The target is 8-oxo-dGTP diphosphatase from Rhodobacterales.

Target sequence: MGDDSAFAGAKVALFLGADLLVIRRDAHKPIPWPGYLDFPGGGREAGETPEDCVLRETREEVGLDLAAAELSWRRRYVDRAGPVWFFACRLPAERRGQVVFGEEGQGWGLMRPEAYLGHPDAIPHFADRLRDYLASAGA

Starting minibinder: MTEIEFLEMILALQRQRLADAKAKLAAMDPEEREWRKIQIMIIEDDEGYIEKLEEDLAEAREAAQ

Backbone model:
Amino acid sequence: MGDDSAFAGAKVALFLGADLLVIRRDAHKPIPWPGYLDFPGGGREAGETPEDCVLRETREEVGLDLAAAELSWRRRYVDRAGPVWFFACRLPAERRGQVVFGEEGQGWGLMRPEAYLGHPDAIPHFADRLRDYLASAGA
Amino acid sequence: MTEIEFLEMILALQRQRLADAKAKLAAMDPEEREWRKIQIMIIEDDEGYIEKLEEDLAEAREAAQ
Repeated sequence: MGDDSAFAGAKVALFLGADLLVIRRDAHKPIPWPGYLDFPGGGREAGETPEDCVLRETREEVGLDLAAAELSWRRRYVDRAGPVWFFACRLPAERRGQVVFGEEGQGWGLMRPEAYLGHPDAIPHFADRLRDYLASAGA
Repeated sequence: MTEIEFLEMILALQRQRLADAKAKLAAMDPEEREWRKIQIMIIEDDEGYIEKLEEDLAEAREAAQ
């Protein structure tokens, strides 16, 4: 209960079929992880639950309207900005036709989760958290 | 690929990435203060991830004895 109300942001490892959706971060501003491969998500707005936050950010960034029931896994982590939530969501591959990229970042793409884990542009804590999810799902 | 082989591969990639990140910082214009702060943060996070992977690898090797 308390952990849900005290958090800085939320992200989702979002699968369209077997493929992970990634967003290429802007490379031309002094922002964290410029040009790296990001997941949908972002900072908390007032009054949001972690689910509210990640659903709103996913709709804004990639145009997908998720239901909270579609979030199949969640775990709390601590980042530089404080507590954060990391979700997983698996959608059918045909939902890729619903993606509408927003204005944030350089674009979006799909890759195998294994490719993300070995990718030179993977954000380290997202790779680590993705490993946590995959281990829990394969066990 | 075994978990040990996978972790060894990732570690090698992450160590090269850390070396590249440190070289990039060393080459940066000292007056680019915001970009330098970002690069330092990347280096620190890379170091932390490498430590985590080293722990995971040691655990995997111990479990395989």

All structures and binding effects described here come from computer modelling, not from measurement.

Problem: What does I10L, in the binder's first helix, do to the starting design?

Solution: Predicted binding is stronger. Isoleucine only grazes the target's L117, while leucine also brushes G118 and R131, so its shape may fit a little more comfortably. This variant becomes the template, the best design so far, on which further replacements are made.

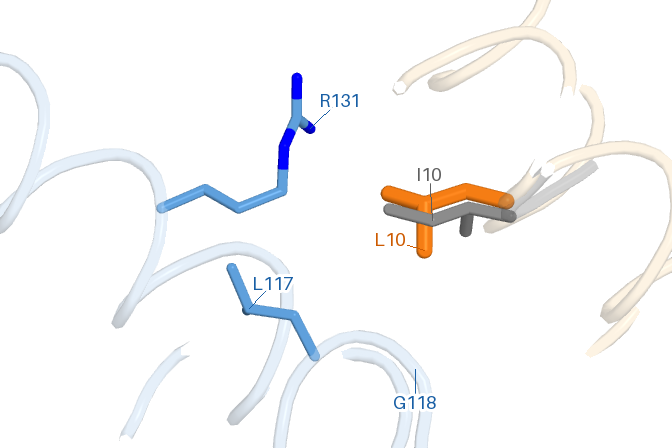
I10L beside target L117, G118 and R131, with the old side chain gray, the new one orange and the target's residues blue. Throughout, dashed lines are the polar contacts of just the one model drawn; a bond that most other predictions lack is treated as absent in the text.

Problem: What happens when the second helix takes I42Y, D45Q and L53D together?

Solution: Predicted binding is far weaker. In the template, I42 and D45 rest against the target's W33, and D45 forms a salt bridge with target R80. The variant cannot be placed reliably, so its contacts are unknown and no single replacement can be blamed.

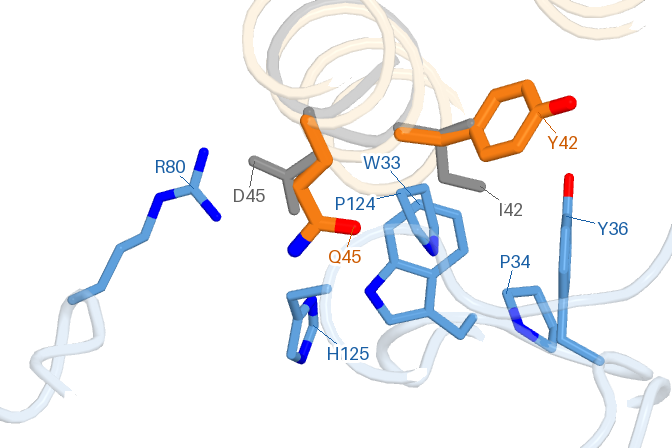
I42Y and D45Q overlaid on the template's pose, near target W33, Y36 and R80.

Problem: How does L7D, a negative charge on the first helix, fare?

Solution: Predicted binding is about the same, and the template keeps L7. Aspartate turns a glancing contact with target R131 into a salt bridge, but such pairs compete with water and often bring little net gain.

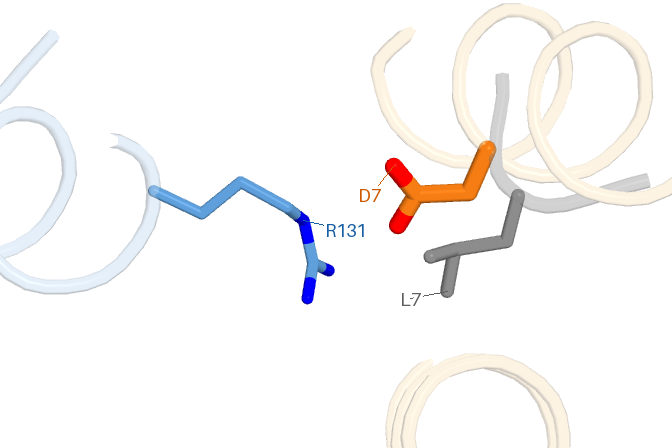
L7D beside target R131.

Problem: What about W35S, I38F and D46F, all on the second helix?

Solution: The set is predicted to destabilize the complex greatly. The template's W35 and I38 cover a target loop running from H28 to P34. Losing the broad tryptophan ring is a plausible cause, but the replacements come together and yield no dependable pose.

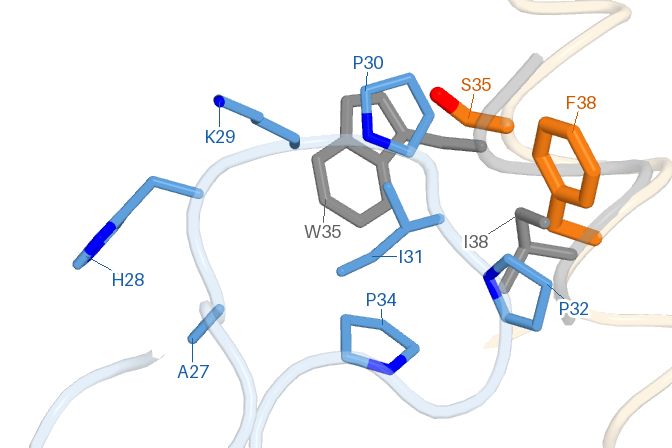
W35S and I38F overlaid on the template's pose, by target H28, K29, P30 and P34.

Problem: What comes of combining D29S in the binder's loop with D46Y and K52R on its second helix?

Solution: They are predicted to stabilize the complex, and all three enter the template. Y46 lies against target P124, which aspartate hardly reached. R52 keeps lysine's salt bridge to target D128 and adds one to D132, while position 29 makes no lasting contact either way. Elsewhere, binder R17 shifts its hydrogen bonds to the backbone of target G118 and H119. The credit cannot be divided among the replacements.

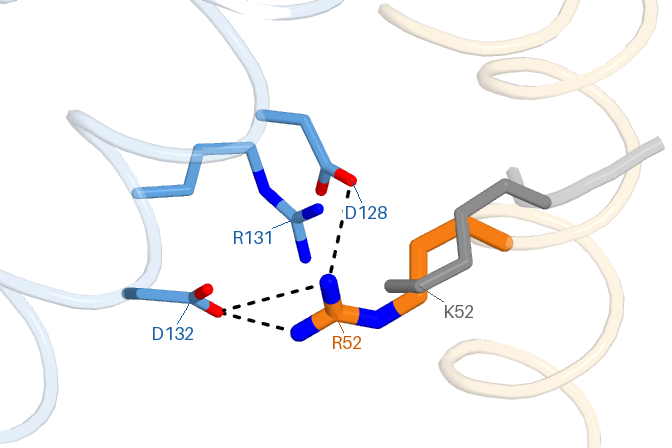
K52R with target D128, R131 and D132.

Problem: Does Y49F, which removes a hydroxyl from the second helix, matter?

Solution: Yes, predicted binding is weaker. Either ring sits against target P124, A127, D128 and R131, so the local contacts do not explain it. Farther away, binder F6 and L10 lose their packing against target L117.

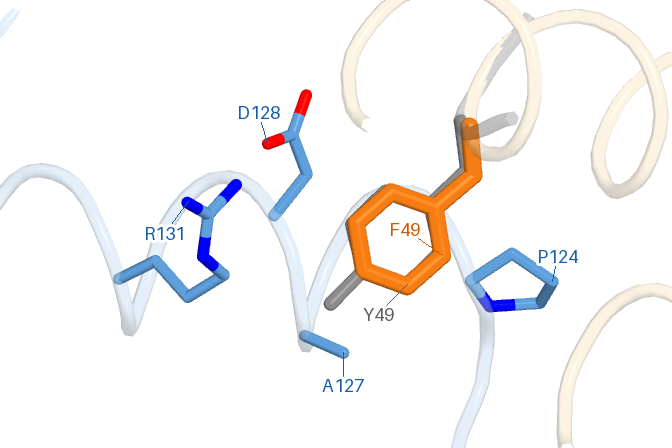
Y49F with target P124, A127, D128 and R131.

Problem: How does the second helix respond to E34Y, I38F and R52N?

Solution: Predicted binding is essentially unchanged, so the template stays. Y34 meets target P30 as glutamate did, and F38 holds target P30 and I31 while trading P34 for P32. N52 exchanges arginine's salt bridges for a hydrogen bond to target D128.

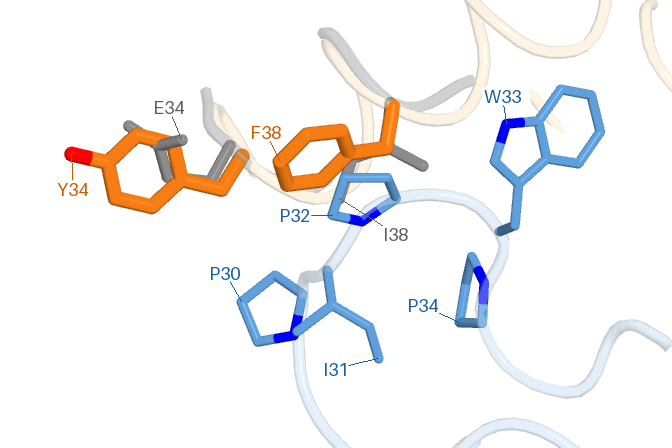
E34Y and I38F along target P30, I31, P32 and P34.

Problem: What does R52N do on its own?

Solution: Again, predicted binding holds level, and R52 remains. A neutral side chain that hydrogen-bonds to target D128 seems to suffice. Perhaps losing the salt bridges is offset by relieving repulsion from the target's nearby R131.

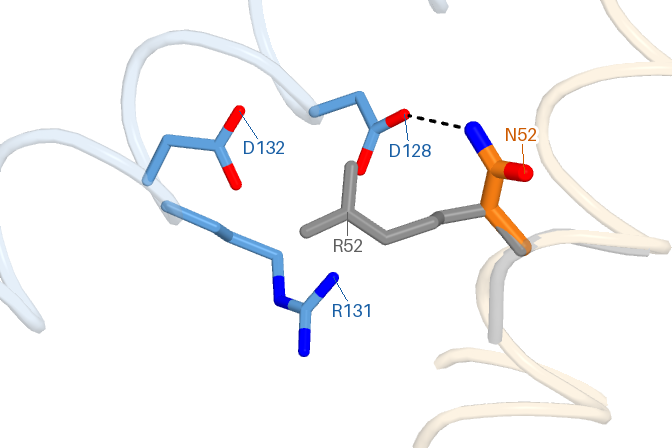
R52N with target D128, R131 and D132.

Problem: What if I42R puts a charge midway along the second helix?

Solution: Predicted binding becomes much weaker. Arginine still touches target W33 and Y36, and even hydrogen-bonds to Y36. The likely cost is shielding a charge from water in an aromatic patch that suits a hydrophobic side chain.

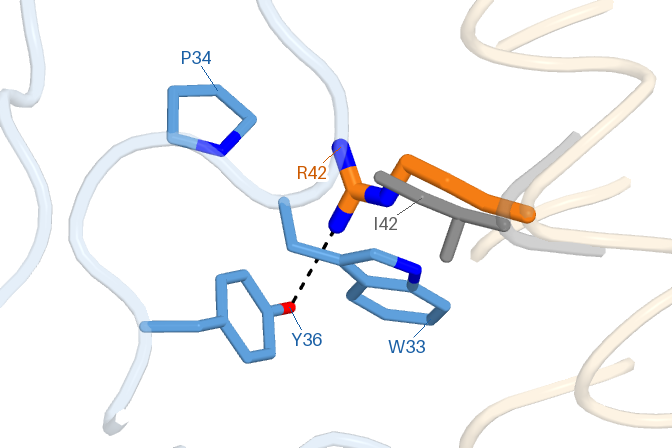
I42R with target W33, P34 and Y36.

Problem: What follows when E44F, D45N and D56Q remove three acids from the second helix?

Solution: The trio is predicted to destabilize the complex severely. F44 loses the salt bridge to target R80, and Q56 reduces the one with target R131 to a hydrogen bond. N45 still bonds to the side chain of target H125, but no longer to its backbone. Any of these losses could contribute.

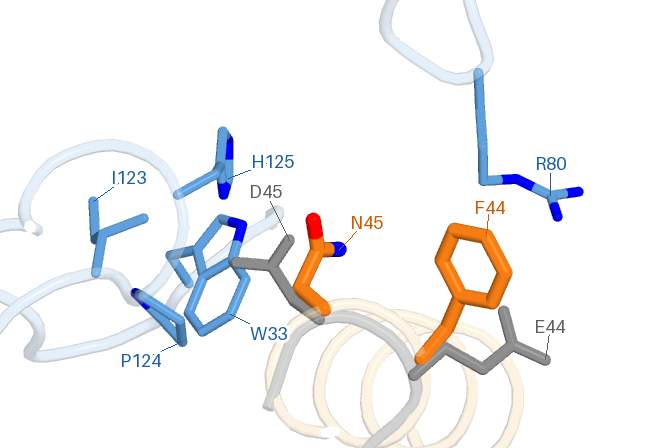
E44F and D45N near target W33, R80 and H125.

Problem: How does the single replacement D45L compare with the template?

Solution: Its predicted binding is far weaker. Leucine keeps contact with target W33 but leaves P124 and H125. Aspartate hydrogen-bonds to both the backbone and side chain of that histidine, which leucine cannot do, suggesting that this position is a polar anchor.

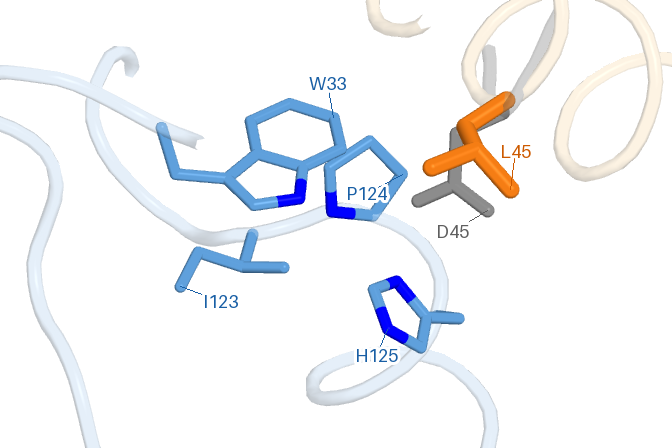
D45L with target W33, P124 and H125.

Problem: What is the effect of L53Q, later in the second helix?

Solution: Predicted binding weakens sharply. Leucine leans on target R131, whereas glutamine only skims it, and binder D45 loses its bond to the backbone of target H125. A hydrophobic residue here may help seat the helix.

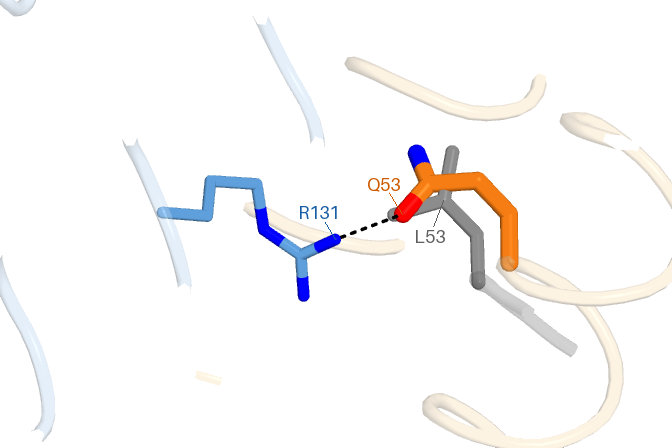
L53Q beside target R131.

Problem: Does R17K, which keeps a positive charge on the first helix, make a difference?

Solution: Predicted binding hardly moves, and the template retains R17. Arginine hydrogen-bonds to the backbone of target G118 and H119, and lysine to that of P120 instead. This loop apparently accepts either donor.

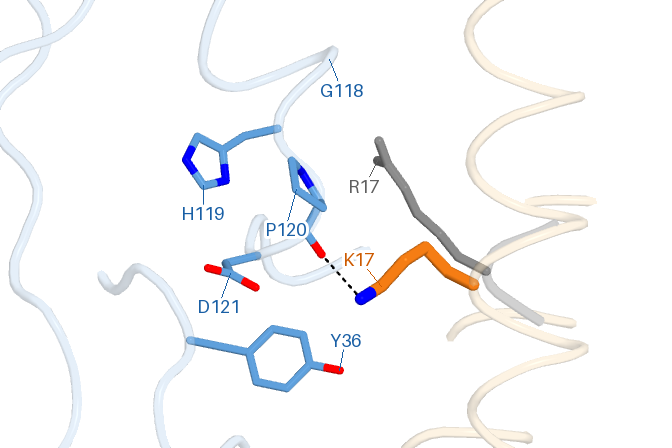
R17K by target G118, H119 and P120.

Problem: What do E34L, E44D and R52G do together on the second helix?

Solution: They leave predicted binding much weaker. L34 still meets target P30, but the shorter D44 loses the salt bridge to target R80, and G52 gives up target D128 and D132. Glycine may also loosen the helix, though this trial cannot separate the causes.

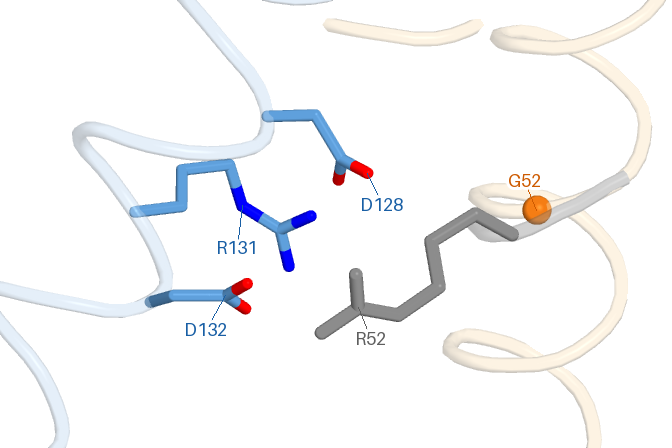
R52G with target D128, R131 and D132.

Problem: How about L7Q on the first helix, with W35M and I38D on the second?

Solution: This combination is predicted to destabilize the complex heavily. None of the new residues keeps a stable contact, so the packing of binder W35 and I38 around target P30 and P34 disappears. That proline-rich loop probably prefers large nonpolar partners.

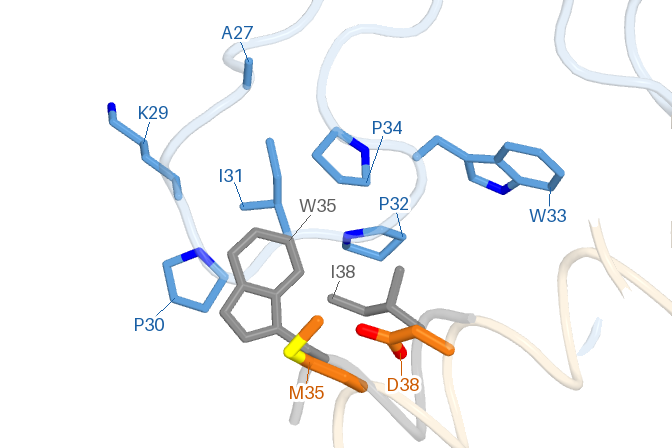
W35M and I38D near target K29, P30, I31 and P34.

Problem: Back in the middle of the second helix, what does I42M do?

Solution: Predicted binding is comparable, so I42 stays. Like isoleucine, methionine nestles against target W33 and Y36, consistent with a site that favors uncharged, hydrophobic side chains of moderate size.

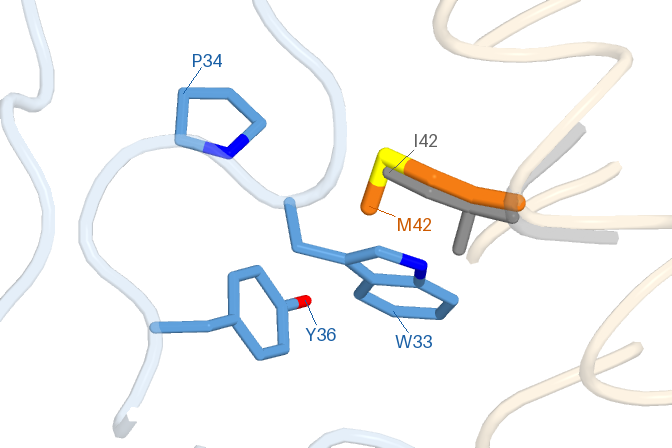
I42M with target W33, P34 and Y36.

Problem: What happens when Q14F adds a ring to the first helix?

Solution: Predicted binding is far weaker. Glutamine lightly touches target L117, and phenylalanine adds only a brush with P124. Meanwhile, binder L10 slips off target L117, and binder D45 loses its bond to the target's H125 backbone. The extra bulk may disturb its neighbors.

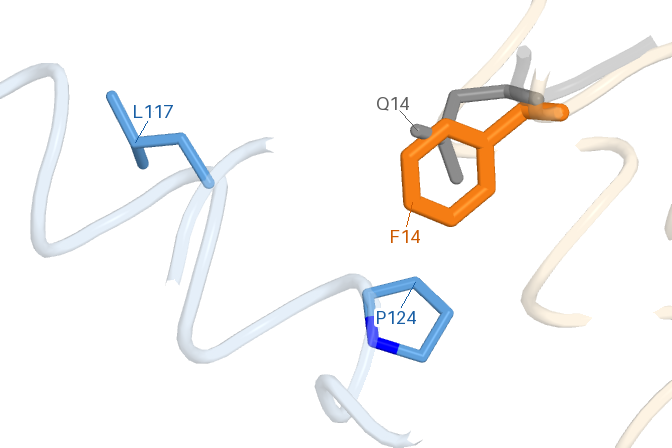
Q14F with target L117 and P124.

Problem: And how does R52Y, a ring on the second helix, turn out?

Solution: It is predicted to destabilize the complex greatly. Tyrosine rests on target D128 without the salt bridges to D128 and D132. Since asparagine is tolerated, lost charge alone is an unlikely explanation; bulk or the lack of a polar bond to D128 fits better.

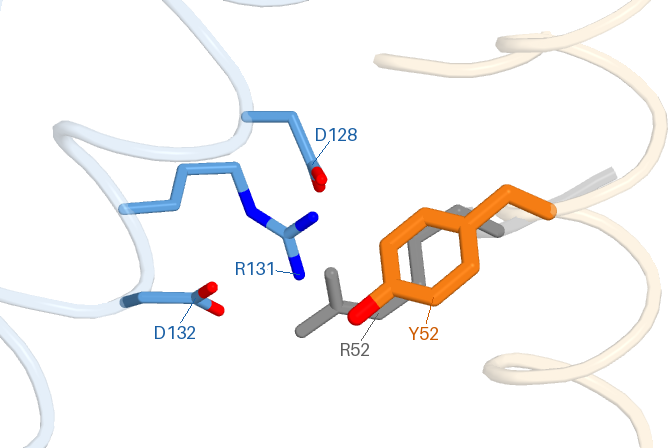
R52Y with target D128, R131 and D132.

The best design overall is the template from the fifth trial, carrying I10L, D29S, D46Y and K52R. Its predicted binding is far stronger than that of the starting design, and its interface is modelled with confidence.

Final minibinder: MTEIEFLEMLLALQRQRLADAKAKLAAMSPEEREWRKIQIMIIEDYEGYIERLEEDLAEAREAAQ

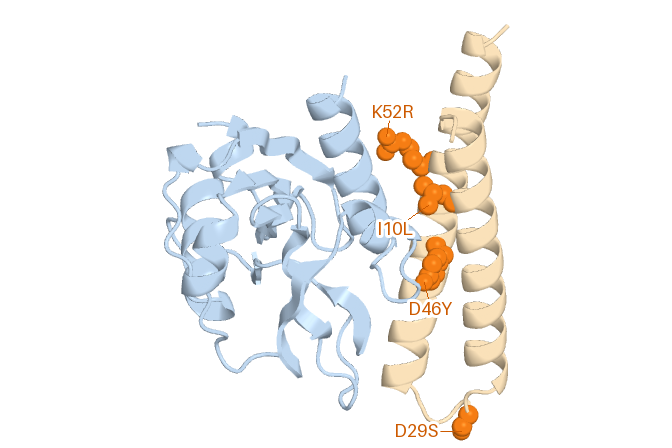
The final complex, with the target pale blue, the binder pale orange and side chains that differ from the start as orange spheres.

Against this target, the predictions favor a binder whose second helix carries most of the interface. Large nonpolar side chains at 35 and 38 cover the target's proline-rich loop, and isoleucine or methionine at 42 meets target W33 and Y36. Aspartate at 45 bonds to target H125, while tyrosines at 46 and 49 lie against target P124. Position 52 suits arginine or asparagine, each a polar partner for target D128, and position 53 prefers leucine to glutamine. Acids at 44 and 56 pair with target R80 and R131, though neither is tested alone. On the first helix, the predictions favor leucine at 10, which joins F6 against target L117, and arginine or lysine at 17.

The predictions argue against arginine at 42, leucine at 45, aromatic rings at 14 or 52, and removing the hydroxyl at 49. Less directly, they also discourage replacing W35 and I38 together. An added salt bridge or hydrogen bond does not by itself strengthen predicted binding, so each side chain is best judged by how well it suits its surroundings.